# Shaping a minibinder against a histidine kinase

The starting design is a 91-residue minibinder set against a histidine kinase, or possibly one domain of it. Two of its strands pair with the target's backbone, while its first helix lies against a target helix.

Target sequence: MIEKQFIKEDVPVAKVKIQSAEELMLLAHQALKDGDYDELASLAGSIRNISEDLVRMNNLGKLIEVASKLQKKSGVRLELVTRTERTETIEY

Starting design: MKSVEVNLEDVEEIIGFVMPDVSGLSEEKIRELGEELAEESREVLESSGIKSFFISIYPKREGGTYNAIVNIIIFKNEEALEKFERKIEEN

Structure prediction before any mutation:
Amino acid sequence: MIEKQFIKEDVPVAKVKIQSAEELMLLAHQALKDGDYDELASLAGSIRNISEDLVRMNNLGKLIEVASKLQKKSGVRLELVTRTERTETIEY
Amino acid sequence: MKSVEVNLEDVEEIIGFVMPDVSGLSEEKIRELGEELAEESREVLESSGIKSFFISIYPKREGGTYNAIVNIIIFKNEEALEKFERKIEEN
């Protein structure tokens, strides 16, 4: 299901992030059992950061799906512009 | 059509779409398509708890090719969006 949640280019990175989150959850569980609450708090923060990344990546996948449906409906091509190029000037 | 500079320190992400070669479409049709894309994109962002964004739609001619550009700008916080909106109002 990961392939349906993310754009194709993001799938490998998403898999790594999911695996990392799973590993951090195991470490957080151990920290809790050990009574190491400072470590637990630190790990929880790391898990939150990865989760926020996954939300943003999933949202891009959903936006691509919106564009894909509109393209099928309208017959007008919609192409994603790569995120590596940034403009500082916006027209409106 | 107007333009404004965006401070990239205020921006979380910019997502762009291009409708290439739309010279065969009326400006009204282009606007309708852009507005539909914008409205559905707004629903996605809001359902994910994202409130601080701006969506722009504008035509751009490059050589003999007429394209429509859609930008979705996600700001880091509401203050960043408000700063951007004030720039637009002053323009």

Nothing here has been measured: all structures and changes in binding are computed predictions.

The binder's N-terminal stretch follows the target's tail, E88 to Y92, and its second strand pairs with target E79 and V81. From that strand, binder F17 reaches a hydrophobic patch formed by target L63, I64, A67 and L80. Each round mutates the best binder so far, called the parent sequence.

## The helical face and paired strands

Round 1 makes L33A and I50N. In the first helix, L33 rests on target S74 and V76, while loop residue I50 grazes target N59. Briefly, what is the prediction for binding?

Result: It is impaired, and the parent sequence stays. A33 keeps only the contact with target V76, and binder S48 shifts its hydrogen bond from target N59 to K62. Thinner packing may contribute, though either mutation could be responsible.

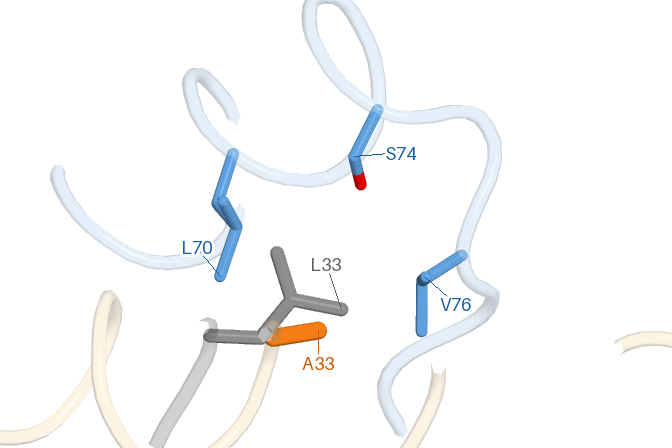
L33A beside target L70, S74 and V76, with the old side chain gray, the new one orange and the target blue. Here and below, any dashes link polar atoms that lie close in one sampled model; some don't hold up in repeat predictions, and the text doesn't count them.

Round 2 makes M19F, P20I, G24S and G63D. Strand residue M19 touches target V76 and L78, neighbouring P20 touches target R77 and E79, and neither loop glycine makes a lasting contact. Might this variant be expected to bind more poorly?

Result: No; predicted binding is similar, and the parent sequence stays. F19 keeps the same partners. I20 has the backbone NH that proline lacks and gains a backbone hydrogen bond with target R77, without evident net benefit.

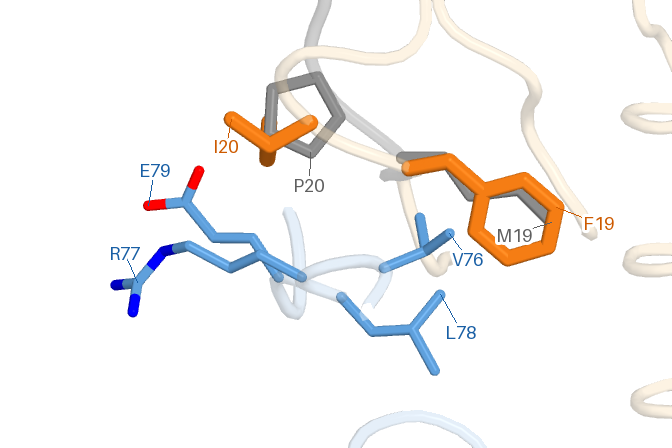
M19F and P20I beside target V76, R77, L78 and E79.

Round 3 makes G16F and I88W. Strand residue G16 pairs with target V81, while I88, in the second helix, meets target Y92 through packing and a backbone hydrogen bond. What do these mutations do to binding?

Result: They are predicted to weaken it and are dropped. F16 adds no contact. W88 still touches target Y92, but binder positions 56, 88 and 91 lose hydrogen bonds to the tail, perhaps because tryptophan crowds it.

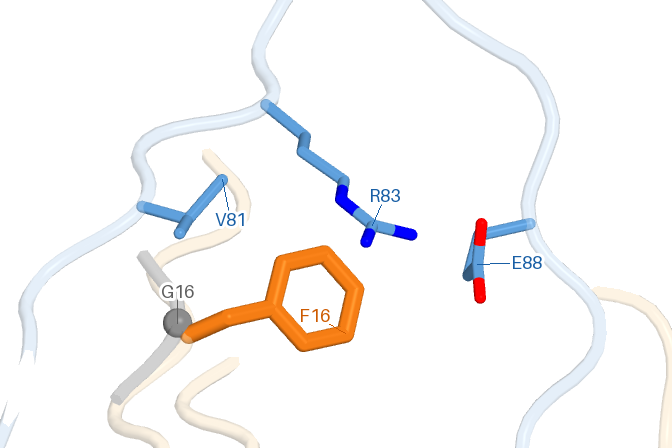
G16F beside target V81, R83 and E88.

Round 4 makes E40R and S56R. Helix residue E40 leans on target V66; strand residue S56 touches target Y92 and hydrogen-bonds to the backbone of target E91. Could you say whether this change is favourable?

Result: It is predicted to be neutral and is not kept. Both arginines preserve the packing, although R56 gives up the hydrogen bond. The charge at position 40 may matter little.

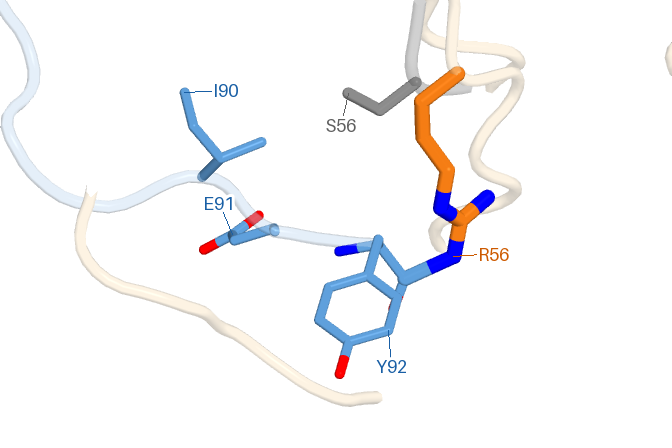
S56R beside target I90, E91 and Y92.

Round 5 makes E13R, I14L, L37E and L45Q. On the second strand, E13 forms a salt bridge with target R83 and I14 touches target R86. In the helix, L37 meets target A67 and L45 grazes target L63. Would swapping the parent sequence for this variant improve our binder?

Result: No, it is a large predicted setback, and the variant cannot be placed reliably on the target. Plausibly, R13 repels target R83 while E37 and Q45 spoil a hydrophobic face.

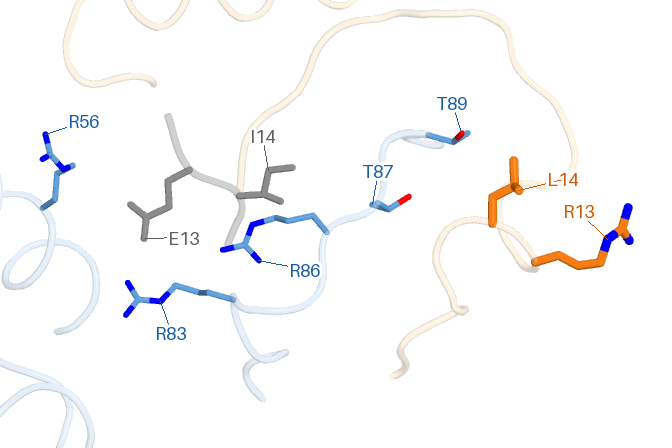
I14L and E13R laid onto the earlier design's pose, near target R56, R83, R86, T87 and T89.

## The tail and the hydrophobic patch

Round 6 makes K2T, E40G, S41R and I88V. K2 and I88 both touch and hydrogen-bond to target Y92; E40 rests on target V66, and S41 skims target L63. How does binding fare?

Result: It is predicted to be severely impaired, with no dependable arrangement of the complex, so the parent sequence stays. Glycine may loosen the helix, and arginine may be too large at position 41.

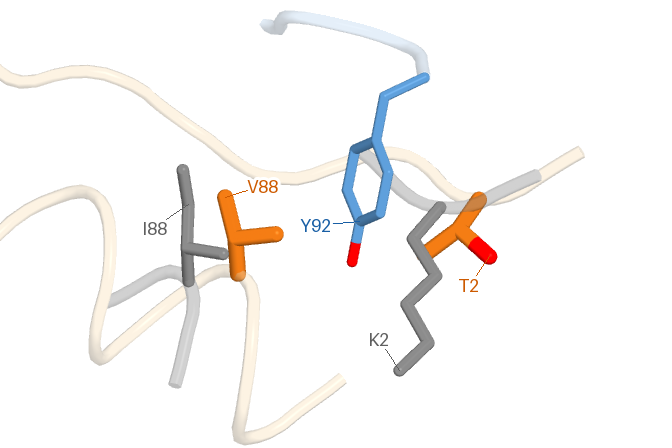
K2T and I88V beside target Y92.

Round 7 makes G16T and L37F. G16 offers target V81 only backbone pairing, and L37 touches target A67. Should we expect poorer binding?

Result: No; better binding is predicted, and this becomes the parent sequence. T16 pairs with target V81 and T82 and packs against V81, while F37 spans target V66, A67 and L78. Binder I14 also gains a backbone hydrogen bond with target T84. Beta-branched threonine probably steadies the strand while the ring covers more hydrophobic surface, but their contributions cannot be separated.

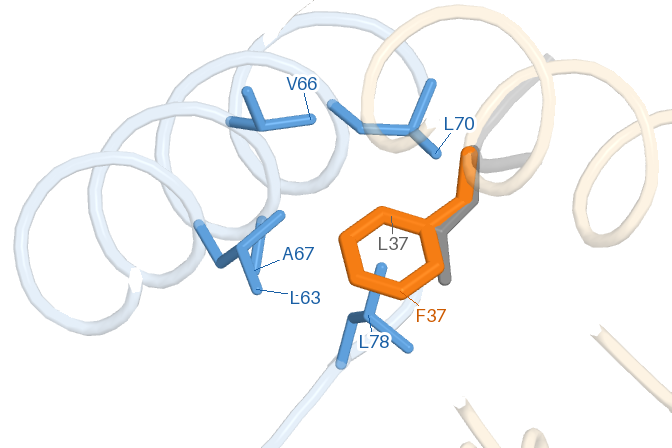
L37F beside target L63, V66, A67, L70 and L78.

Round 8 makes S41A and N91E. S41 skims target L63, and the binder's terminal N91 hydrogen-bonds to target Y92. What does this pair do to binding?

Result: Nothing notable; predicted binding holds steady, and the parent sequence stays. Alanine makes the same faint contact, and glutamate preserves the hydrogen bond.

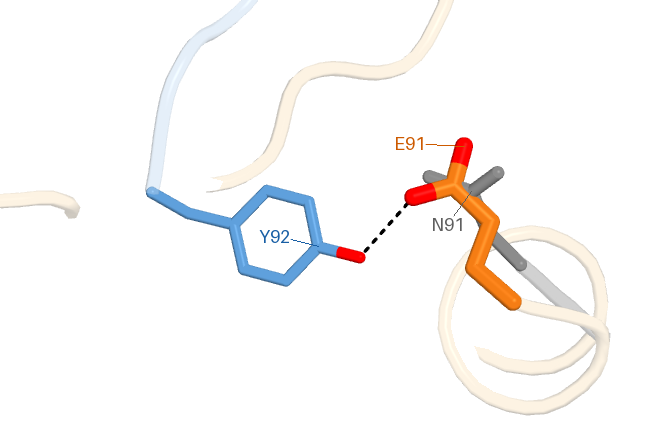
Binder N91E beside target Y92.

Round 9 makes S3R and V44A. On the first strand, S3 touches target E91; in the helix, V44 nestles among target N59, K62 and L63. Would you call this change favourable?

Result: No, the prediction is unfavourable, and both are dropped. R3 reaches target T89 and forms a salt bridge with target E91. However, A44 hardly reaches the target helix, and binder E40 and S48 lose contacts there. An exposed salt bridge probably cannot repay that loss.

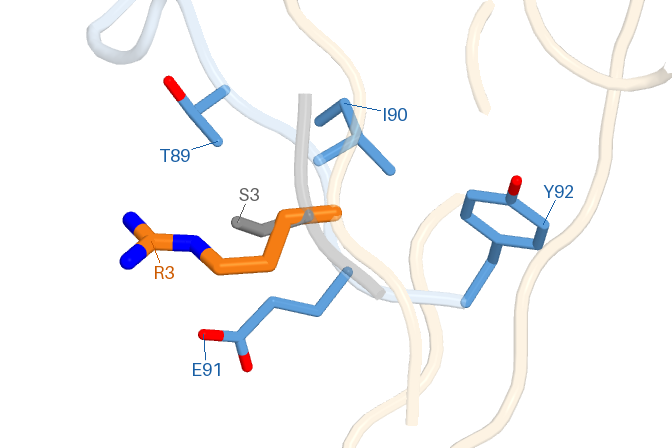
S3R beside target T89, I90, E91 and Y92.

Round 10 makes E5R, F17T, F37Y and S41V. F17 spreads across the hydrophobic patch, and F37 covers target V66, A67 and L78. E5 only brushes target E88 and T89, as S41 does target L63. Would this variant improve on the parent sequence?

Result: No, it is a predicted setback. Y37 adds target L70, V41 settles against target L63, and R5 stays peripheral. T17, however, retains only target L78, so removing that ring probably outweighs the added packing.

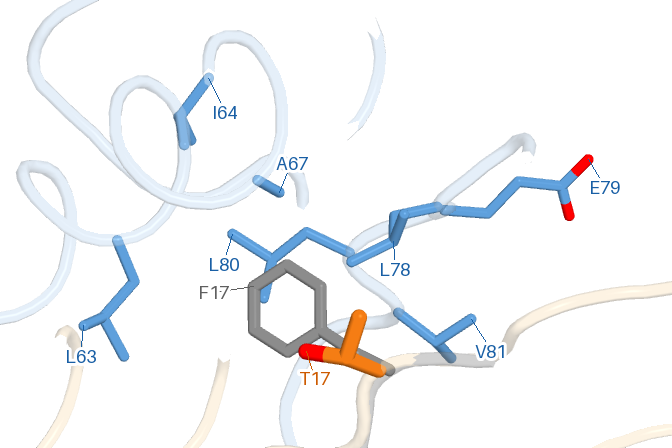
F17T beside target L63, I64, A67 and L78 to V81.

Round 11 makes S3T and Y58Q, at two strand positions that both touch target E91. In short, what happens to binding?

Result: No real effect is predicted, and the parent sequence stays. T3 turns to target T89, Q58 only brushes the tail, and binder K60 gains a salt bridge with target E91, which may compensate.

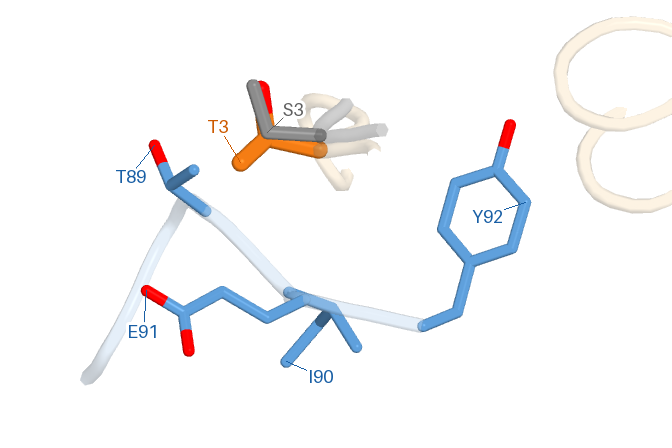
S3T beside target T89, I90, E91 and Y92.

## The second strand and its surroundings

Round 12 makes T16R and F17L. T16 pairs with target V81 and T82, while F17 bridges the target's helix and strand. Might this variant bind more poorly?

Result: Yes, far poorer binding is expected, and it is dropped. R16 keeps the pairing and adds salt bridges with target E85 and E88. L17 still touches the strand but loses target L63, I64 and A67, suggesting that this position needs reach as well as hydrophobicity.

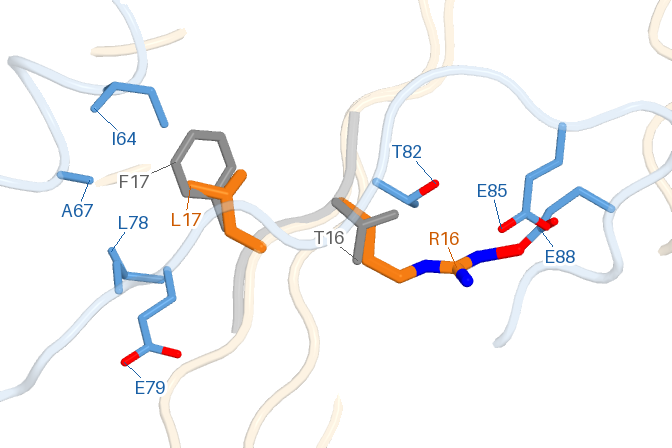
F17L and T16R beside target I64, A67, L78, E79, T82, E85 and E88.

Round 13 makes M1H, L8P, P20K and K29R. Among the loop residues, M1 touches target E91, L8 touches target E85 and R86, and P20 touches target R77 and E79. Helix residue K29 has no regular target partner. What does this set do to binding?

Result: It strengthens predicted binding, giving a new parent sequence. P8 lies along target R86, T87 and E88, perhaps stiffening the binder's loop. K20 gains a backbone hydrogen bond with target R77 and a salt bridge with target E79, despite R77's nearby positive charge. H1 keeps its partner, and R29 grazes target S74. The same backbone bond brings no net gain in round 2, so the salt bridge and proline seem likelier contributors.

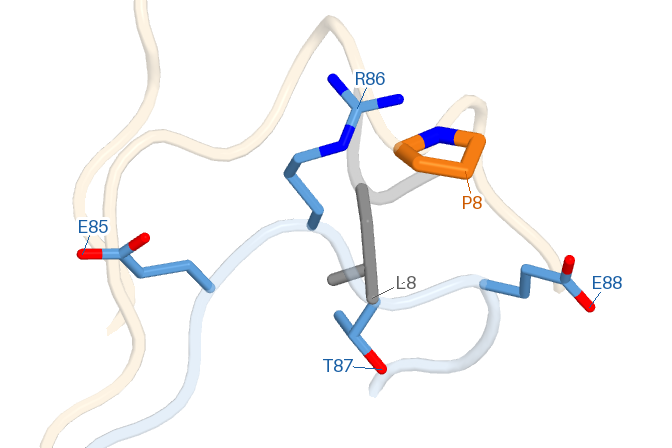
L8P beside target E85, R86, T87 and E88.

Round 14 makes I15L, T16D, F17W and S48Q. I15 touches target L60, T16 bonds with target V81 and T82, F17 fills the hydrophobic patch, and helix residue S48 hydrogen-bonds to target N59. Is this a favourable change?

Result: No, it is predicted to be strongly unfavourable and is dropped. The binder sits differently, with positions 15 to 17 disengaged and Q48 resting on target N59. Tryptophan may overfill the patch, and aspartate generally suits strands poorly.

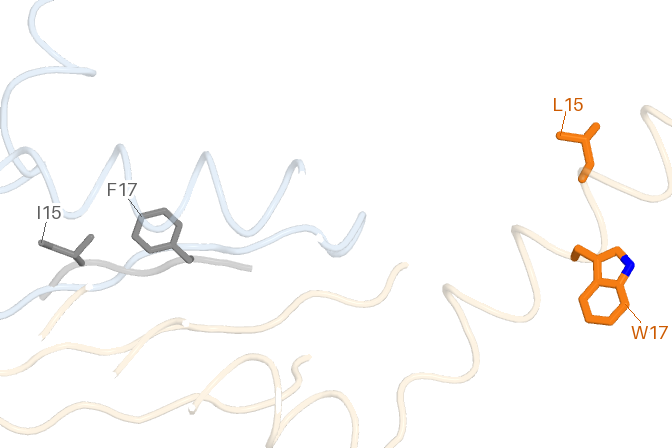
F17W and I15L, with the old binder laid onto the new pose and no target residue near enough to draw.

Round 15 makes V18Y, F37R, S48T and I88T. V18 pairs with target E79 and touches target V81; F37 covers target V66, A67 and L78. S48 bonds to target N59, and I88 meets target Y92. Would replacing the parent sequence with this variant help?

Result: No, a large setback is predicted, and no trustworthy binding position emerges. Forcing arginine's charge against a hydrophobic surface is a plausible cause, echoing L37E, though neither is tested alone.

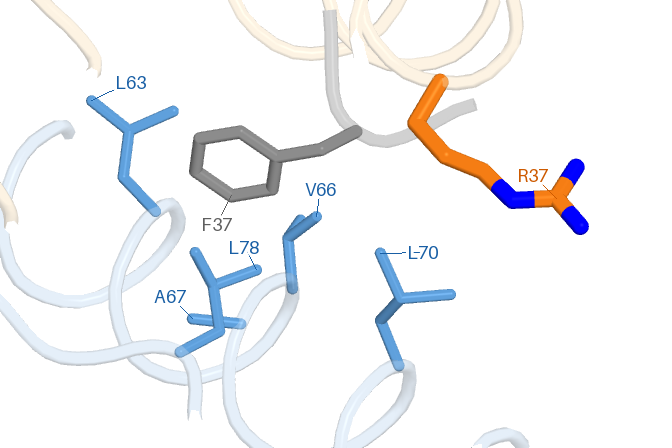
F37R laid onto the earlier design's pose, beside target L63, V66, A67, L70 and L78.

Round 16 makes I14Q, V22L, L25D and S48Y. I14 pairs with target T84 and touches target T87, loop residues V22 and L25 graze target V76, and S48 bonds to target N59. Briefly, what becomes of binding?

Result: It is predicted to be greatly impaired, and the parent sequence stays. Q14 keeps both partners, L22 meets target R77, D25 disengages, and Y48 trades the hydrogen bond for contact with target K62. These shifts do not readily explain so large a loss.

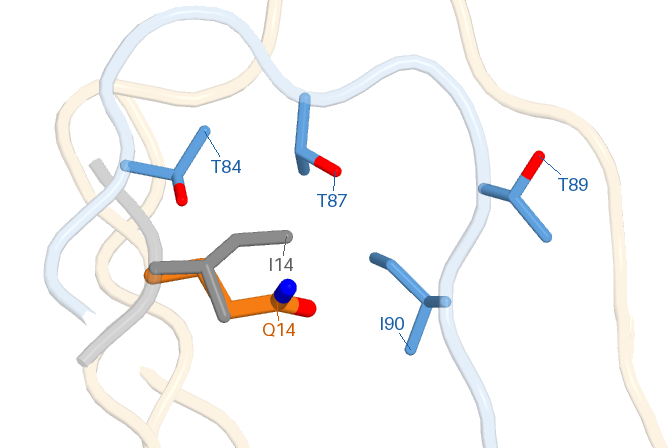
I14Q beside target T84, T87, T89 and I90.

Round 17 makes L45F and N71Q. Helix residue L45 grazes target N59, while N71, on the fourth strand, hydrogen-bonds to the backbone of target E91. Might we expect this variant to bind less well?

Result: Yes, poorer binding is expected, and it is dropped. F45 gains contact with target L63, but Q71 loses the hydrogen bond. The longer amide may be misaligned, or the new ring may crowd its neighbours.

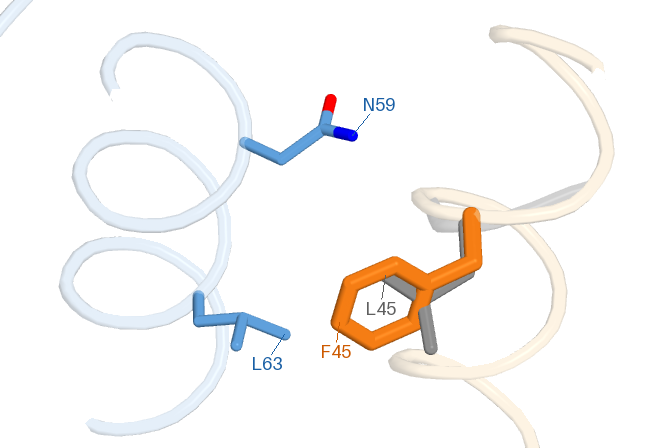
L45F beside target N59 and L63.

## The whole interface

The best design comes from round 13 and carries M1H, L8P, G16T, P20K, K29R and L37F. It is predicted to bind far better than the start, with a confidently modelled interface.

Final design: HKSVEVNPEDVEEIITFVMKDVSGLSEERIRELGEEFAEESREVLESSGIKSFFISIYPKREGGTYNAIVNIIIFKNEEALEKFERKIEEN

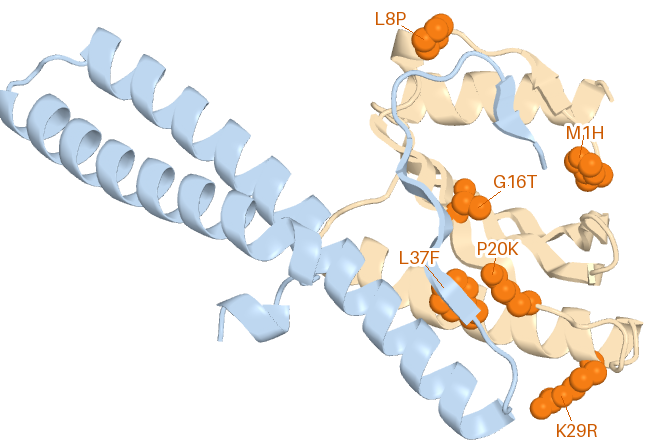
The final complex, with the target pale blue, the binder pale orange and side chains that differ from the start as orange spheres.

What does this target want from a binder? The predictions favour backbone pairing along its strand and tail, beside a well-filled hydrophobic patch. Phenylalanine is preferred at binder positions 17 and 37, supported by valine at 44 and a small hydrogen-bonding serine at 48. Threonine at 16, proline at 8 and lysine at 20 accompany the predicted gains, although none is tested alone. At the tail, the favoured design keeps binder N71 bonded to target E91 and binder I88 against target Y92.

The predictions argue against shrinking or enlarging binder F17, placing a charge at 37, or trimming the hydrophobic side chains at 33 and 44. New salt bridges do not rescue predicted binding in variants that give up this central packing.